# Side-chain edits in a nanobody against a glutaredoxin-like protein

The starting design is a 124-residue nanobody (VHH) modelled against a glutaredoxin-like protein from leotiomyceta, which it meets through its CDR2 and CDR3 loops.

Target sequence: MFRATSRLLKCRITLFTRENCSLCDTAKSVVATVGKTTPFKYQEVNVMEPGQEKWRAVYEFDTPVIHVEKASSGETTSSARKLMHRFKEEEVSRLIEEVERS

Starting design: QVQLVESGGGLVQAGGSLRLSCAASGRTSSIKIMGWFRRAPGKEREFVATILELTGFPFYTDSVKGRFTISRDHAKNTVSLQMNSLRPEDTAVYYCAAGRDNDEADEPEEYDYWGQGTRVTVSA

Structure prediction before any mutation:
């Protein structure tokens, strides 16, 4: 049994993005649309910003990327479940469901 | 950096309605979540409702579900709380709150910015 407020946000989505990236804009729209019916925590990482060299090394040529993980997870890591480049609403929703079950 | 100003409080009889508004100004692009908390006399602040800025998805504490509706207007940078079927137990000072990186929607300590509060009194 859950307290009502303890069930507010079960997943976190991290969008890895960069400036001047039309696919990234599309990905953000897809994620926002899913979030109208399926709540999650949300954050963005601009992989080109100072201090993001770890993520730049991994994703510089692959943005957009989303990580989907439990909201209670610590800092996001490369082992997170993910979708890359082009993805649709149903793919995001399915991944959220899989993470919530795990 | 972000200022929040509430309005719409007042005195109303039980069963009545009020609409609270919260205007946000300043560096609002960093806000991820906005919501309402309340403090009744002699009690701690408690969560009432919150809304995710990216998606508009709302959350409510159980005691207000079906009676209160949170909404946002991106063009006016406002969040509103429509309060219907008010009860004397809803009497409190209502505070608007906003968070930058805080995703724990029901924890007041996780919100970065707070309004001054607006008083709602519901008479029997």
């Amino acid at each position: 049994m859950f307290r009502a407020t303890s069930r507010l946000l079960k997943c976190r989505i991290t969008l890895f993005t960069r400036e001047n990236c039309s696919l990234c804009d599309t990905a953000k729209s897809v994620v926002a649309t899913v979030g109208k019916t399926t709540p999650f925590k949300y954050q963005e990482v601009n992989v080109m910003e100072p201090g993001q060299e770890k993520w730049r090394a991994v994703y510089e040529f692959d943005t957009p990327v989303i990580h989907v993980e439990k909201a209670s997870s610590g800092e996001t890591t490369s082992s997170a479940r993910k979708l890359m480049h082009r993805f649709k609403e149903e793919e995001v929703s399915r991944l959220i469901e899989e993470v919530e079950r795990s | 950096q972000v200022q929040l100003v509430e309005s719409g409080g007042g005195l109303v009889q039980a069963g009545g309605s009020l609409r609270l508004s919260c205007a946000a100004s300043g560096r609002t692009s960093s806000i991820k979540i906005m919501g309402w908390f309340r403090r009744a006399p002699g009690k701690e602040r408690e969560f009432v409702a919150t809304i995710l800025e990216l998606t508009g998805f709302p959350f409510y504490t159980d005691s207000v579900k079906g009676r209160f509706t949170i909404s946002r207007d991106h063009a006016k940078n406002t969040v509103s709380l429509q309060m219907n079927s008010l009860r004397p137990e809803d009497t409190a000072v209502y505070y608007c709150a906003a968070g930058r990186d805080n995703d724990e929607a029901d924890e007041p300590e996780e919100y970065d910015y707070w309004g001054q509060g607006t008083r709602v009194t519901v008479s029997a």

Numbering runs sequentially along each chain and follows no antibody scheme. In the binder's CDR2, L52 rests on target L9, and L54 lies against target A32 and Y42, between a helix and a strand. Binder T55 meets the same helix, while binder F57 and F59 share target P39. In CDR3, binder D103 touches target K41, and binder A105 and D106 touch target L8.

All structures and outcomes here are computed, and none is measured in an assay. Each mutant is compared with the reference, the best design so far, and an edit is carried forward only where stated.

## F57W

The binder with F57W is predicted to bind the target less avidly than the reference. Binder F57 lies across target K36, T37 and P39, where a helix gives way to a loop. The mutant cannot be placed reliably, which suggests that the larger indole fits this surface poorly.

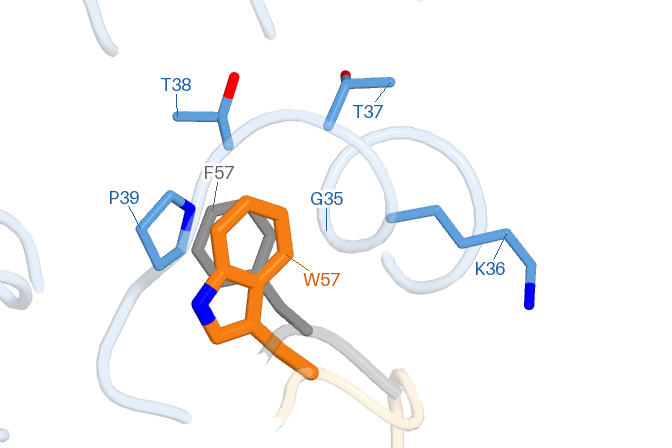
F57W beside target G35 to P39, with the old side chain gray, the new one orange and target residues blue. Dashes in these pictures mark polar contacts in a single prediction; only those that persist from model to model count as bonds in the text.

## D103E

When D103E is introduced, the modelled complex is about as tight as before. Binder D103 rests against target K41. Glutamate keeps that contact and adds a salt bridge to it, while binder E107 pairs with target R3. The new ion pairs may barely repay the cost of shedding water.

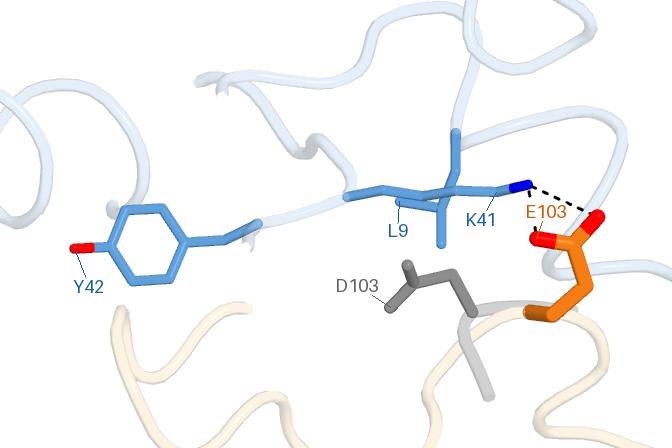
D103E with target L9, K41 and Y42.

## F59Q

Introduced into this binder, F59Q is a setback for predicted binding. Binder F59 covers a nonpolar patch made of target L8, L9 and P39. With glutamine no dependable binding mode emerges, plausibly because a polar amide cannot replace the ring on these hydrocarbon side chains.

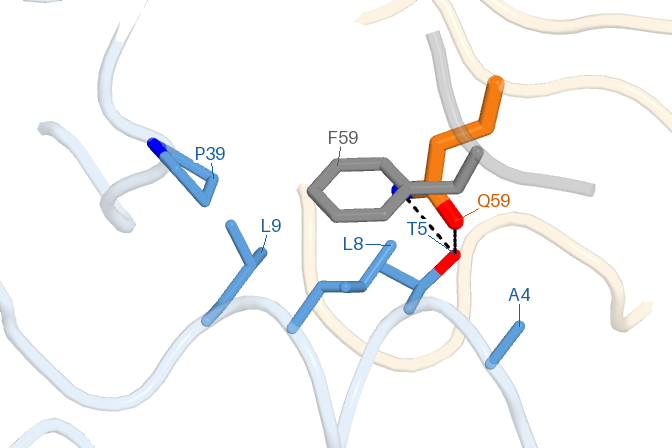
F59Q with target L8, L9 and P39.

## F57K

With F57K installed, the nanobody is expected to be an inferior binder. The ring that covers target K36, T37 and P39 is gone, and the binder's placement becomes uncertain. Lysine offers no flat face, and its charge may be unwelcome near target K36.

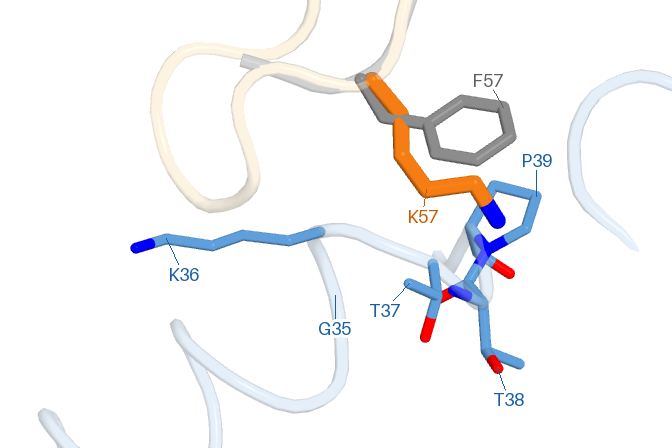
F57K laid onto the reference pose, beside target G35 to P39.

## T55D

Predicted binding with T55D worsens. Binder T55 sits on target A32 and G35 and hydrogen-bonds to the glycine's backbone. The mutant has no well-defined position on the target. A carboxylate pressed against the helix would probably lose water without finding a partner.

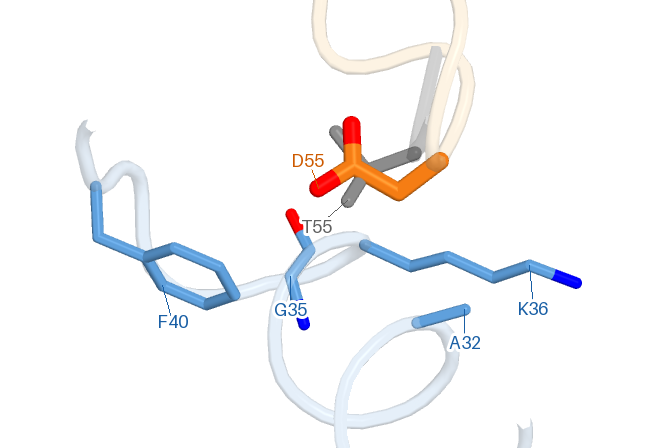
T55D with target A32, G35, K36 and F40.

## F59Y

In the prediction, F59Y appears to impair binding to the target. The edit adds only a hydroxyl to the ring that contacts target L8, L9 and P39, yet the complex can no longer be modelled with confidence. Taken with F59Q, this suggests that the patch tolerates polar groups poorly.

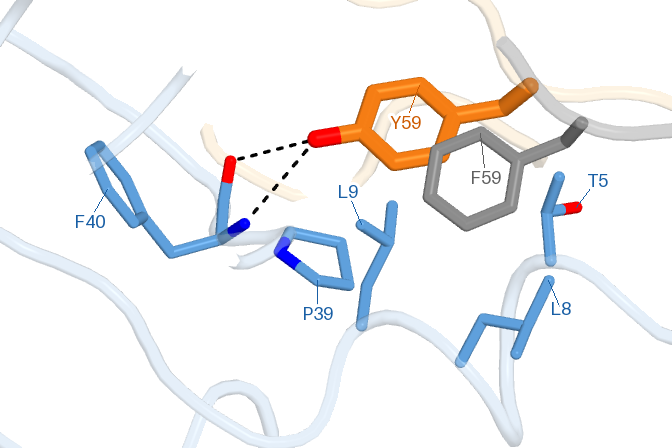
F59Y with target L8, L9, P39 and F40.

## T55Y

The binder with T55Y is expected to bind less avidly than the reference. Threonine fits closely against target A32 and G35, whereas tyrosine leaves the docking unresolved. Alongside T55D, this points to a need for a small, neutral side chain that preserves the hydrogen bond to the target backbone.

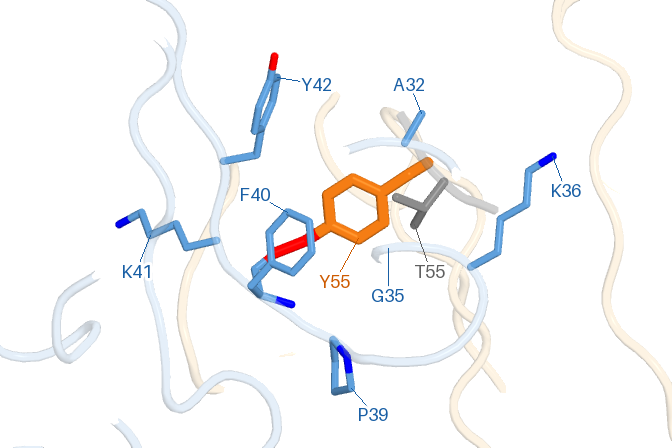
T55Y with target A32, G35, K36 and P39 to Y42.

## L54F

When L54F is introduced, the modelled complex is much tighter. Leucine reaches target A32 and Y42, and phenylalanine extends that contact to target K28, V31 and F40. Binder K32 also gains a hydrogen bond to the backbone of target Y42, while binder T55 loses touch with target A32. The ring probably fills the space between helix and strand more completely. This mutant becomes the reference.

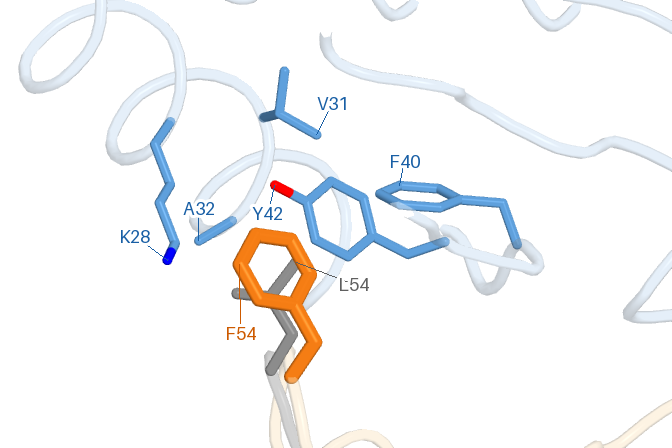
L54F with target K28, V31, A32, F40 and Y42.

## F57K on the L54F background

Introduced into this reference, F57K is a large setback for predicted binding. Removing the ring from target K36, T37 and P39 again leaves no trustworthy arrangement of the chains. The added packing at binder position 54 apparently cannot compensate.

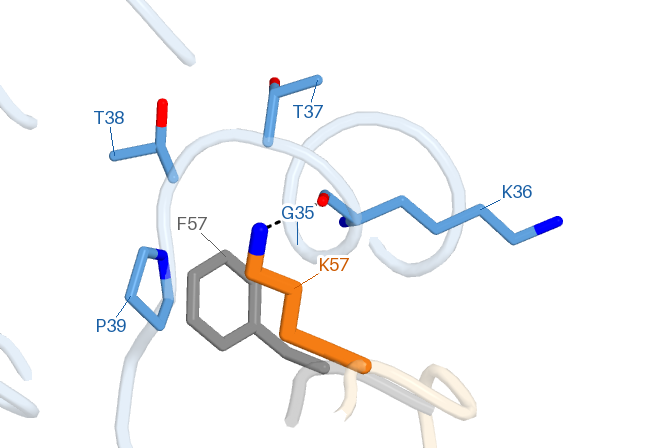
F57K with target G35 to P39.

## F57S

With F57S installed, the nanobody is predicted to be a far inferior binder. Serine is too short to cover target K36, T37 and P39 as phenylalanine does, and the mutant finds no clear seat. Because serine is neutral, charge alone is unlikely to explain the losses at this position.

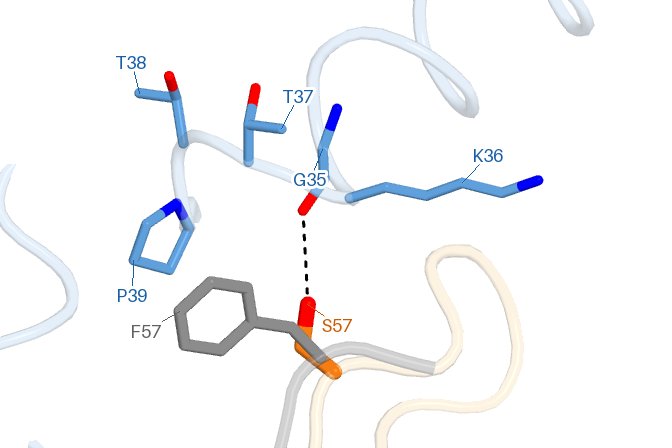
F57S with target G35 to P39.

## N102L

Computed binding with N102L improves. Both asparagine and leucine only graze target L9 and K41, so the direct contacts do not explain the gain. Elsewhere, binder L52 reaches target P39, binder F59 trades target L8 for R7, and the backbone of binder Y60 hydrogen-bonds to target R7. The benefit may therefore be indirect. N102L joins L54F in the reference.

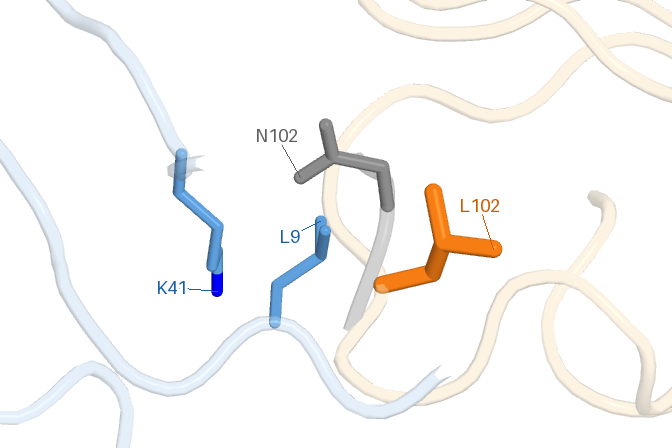
N102L with target L9 and K41.

## A105R

A105R appears to impair modelled binding severely. In the reference, binder A105 makes a backbone-to-backbone hydrogen bond with target R7. The arginine mutant cannot be positioned with any certainty, perhaps because its long, positive side chain crowds or repels target R7.

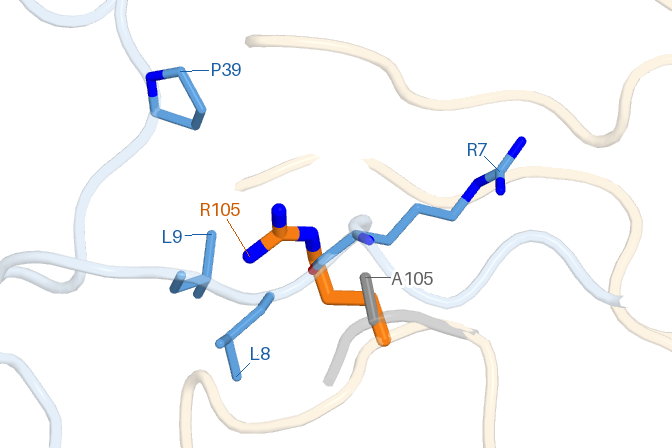
A105R laid onto the reference pose, beside target R7, L8, L9 and P39.

## F54Q

The binder with F54Q is predicted to bind far less avidly than the reference. Binder F54 nestles among target K28, V31, A32, F40 and Y42, while glutamine yields no reliable complex. With the earlier leucine comparison, this implies that the site rewards nonpolar bulk.

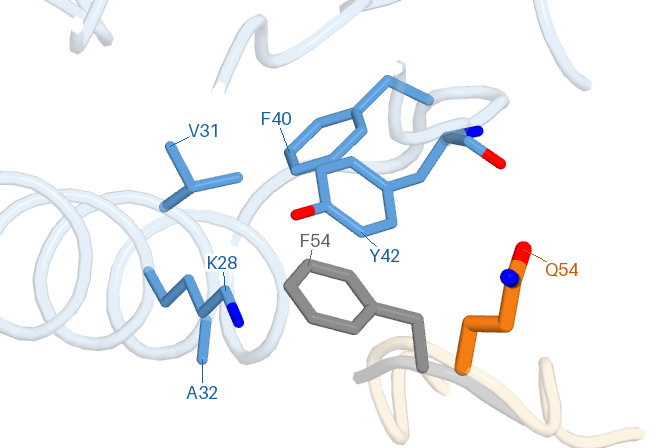
F54Q with target K28, V31, A32, F40 and Y42.

## D101R

When D101R is introduced, the computed complex is weaker. Binder D101 forms a salt bridge with target K41, whereas arginine makes no lasting target contact. Binder L52 and F54 also lose packing, although binder F59 and L102 gain some. Loss of the charge pair is the likeliest cause.

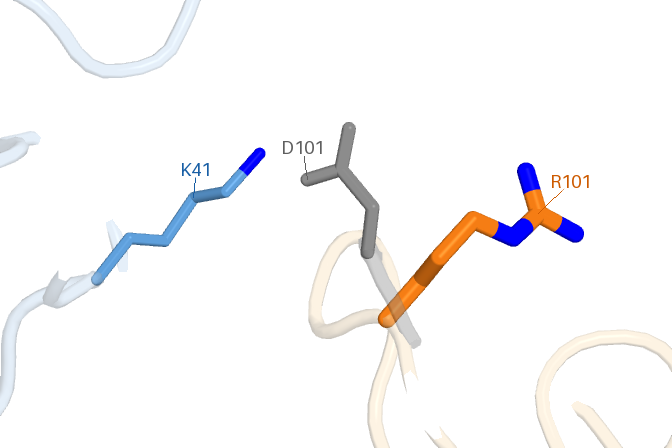
D101R with target K41.

## A105V

Introduced into this binder, A105V is a large improvement for predicted binding. Valine keeps alanine's backbone hydrogen bond with target R7 and adds packing against target R7 and L9. Binder D106 also gains a salt bridge with target R7. A compact, nonpolar branch seems to suit a space that arginine does not. The reference now carries L54F, N102L and A105V.

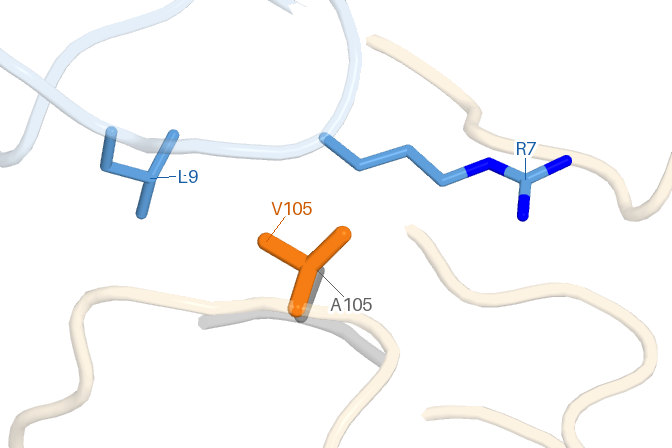
A105V with target R7 and L9.

## D101V

With D101V installed, the nanobody is expected to be a much poorer binder. The salt bridge to target K41 disappears, and valine finds no stable partner. The binder shifts, gaining contacts with target L8 while its L52 leaves target L9 and P39. Since both neutral and positive replacements do worse, the negative charge probably matters.

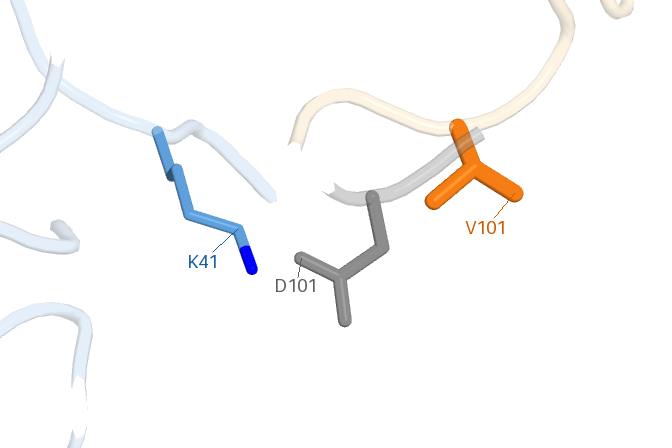
D101V with target K41.

## L102E

Predicted binding with L102E worsens. Where leucine only brushes target L9 and K41, glutamate lies against both and hydrogen-bonds to the backbone of target Y42. However, the binder moves: its F47 and F59 leave target R7, and its L52 leaves target P39. The local gains may cost too much elsewhere.

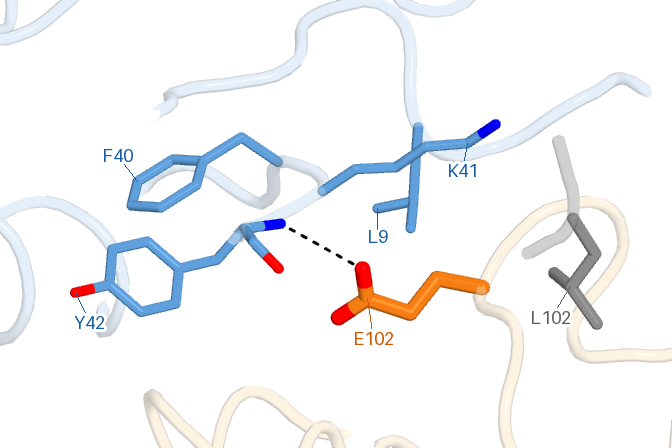
L102E with target L9, F40, K41 and Y42.

## F57N

F57N appears to impair computed binding greatly. Asparagine hydrogen-bonds to the backbone of target K36 but gives up the ring's packing on target K36, T37 and P39. Binder T55 also loses its hydrogen bond to target G35 and its contact with target F40. A polar link seems a poor substitute for the ring.

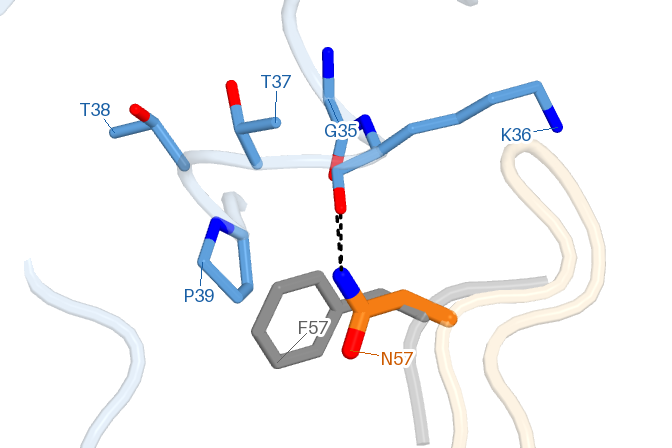
F57N with target G35 to P39.

## The design with L54F, N102L and A105V

The best design in the series carries these three edits and is predicted to bind far better than the start, with a confidently modelled interface.

Final design: QVQLVESGGGLVQAGGSLRLSCAASGRTSSIKIMGWFRRAPGKEREFVATILEFTGFPFYTDSVKGRFTISRDHAKNTVSLQMNSLRPEDTAVYYCAAGRDLDEVDEPEEYDYWGQGTRVTVSA

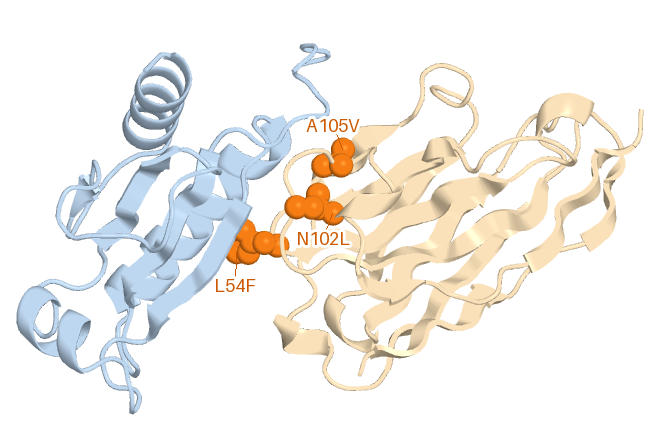
The whole final complex, with the target pale blue, the binder pale orange and the side chains that differ from the start as orange spheres.

## What this target wants from a binder

The predictions favor a CDR2 built around phenylalanines. Binder F54 sits between the target's helix and strand, binder F57 covers the helix end and target P39, and binder F59 lies on target R7, L9 and P39, supported by binder L52. At binder position 55, they favor the small, neutral threonine, hydrogen-bonded to target G35.

In CDR3, they favor aspartate at binder position 101 opposite target K41, leucine over the polar residues tried at 102, either acidic residue at 103, and a compact nonpolar valine at 105. Target R7 is engaged by binder V105 and D106 and by the framework residues F47, Y60 and D62.

On the binder, the predictions argue against polar replacements for the phenylalanines, even tyrosine at 59, and against tryptophan at 57. They also disfavor aspartate or a bulky ring at 55, loss of the acid at 101, glutamate at 102 and arginine at 105.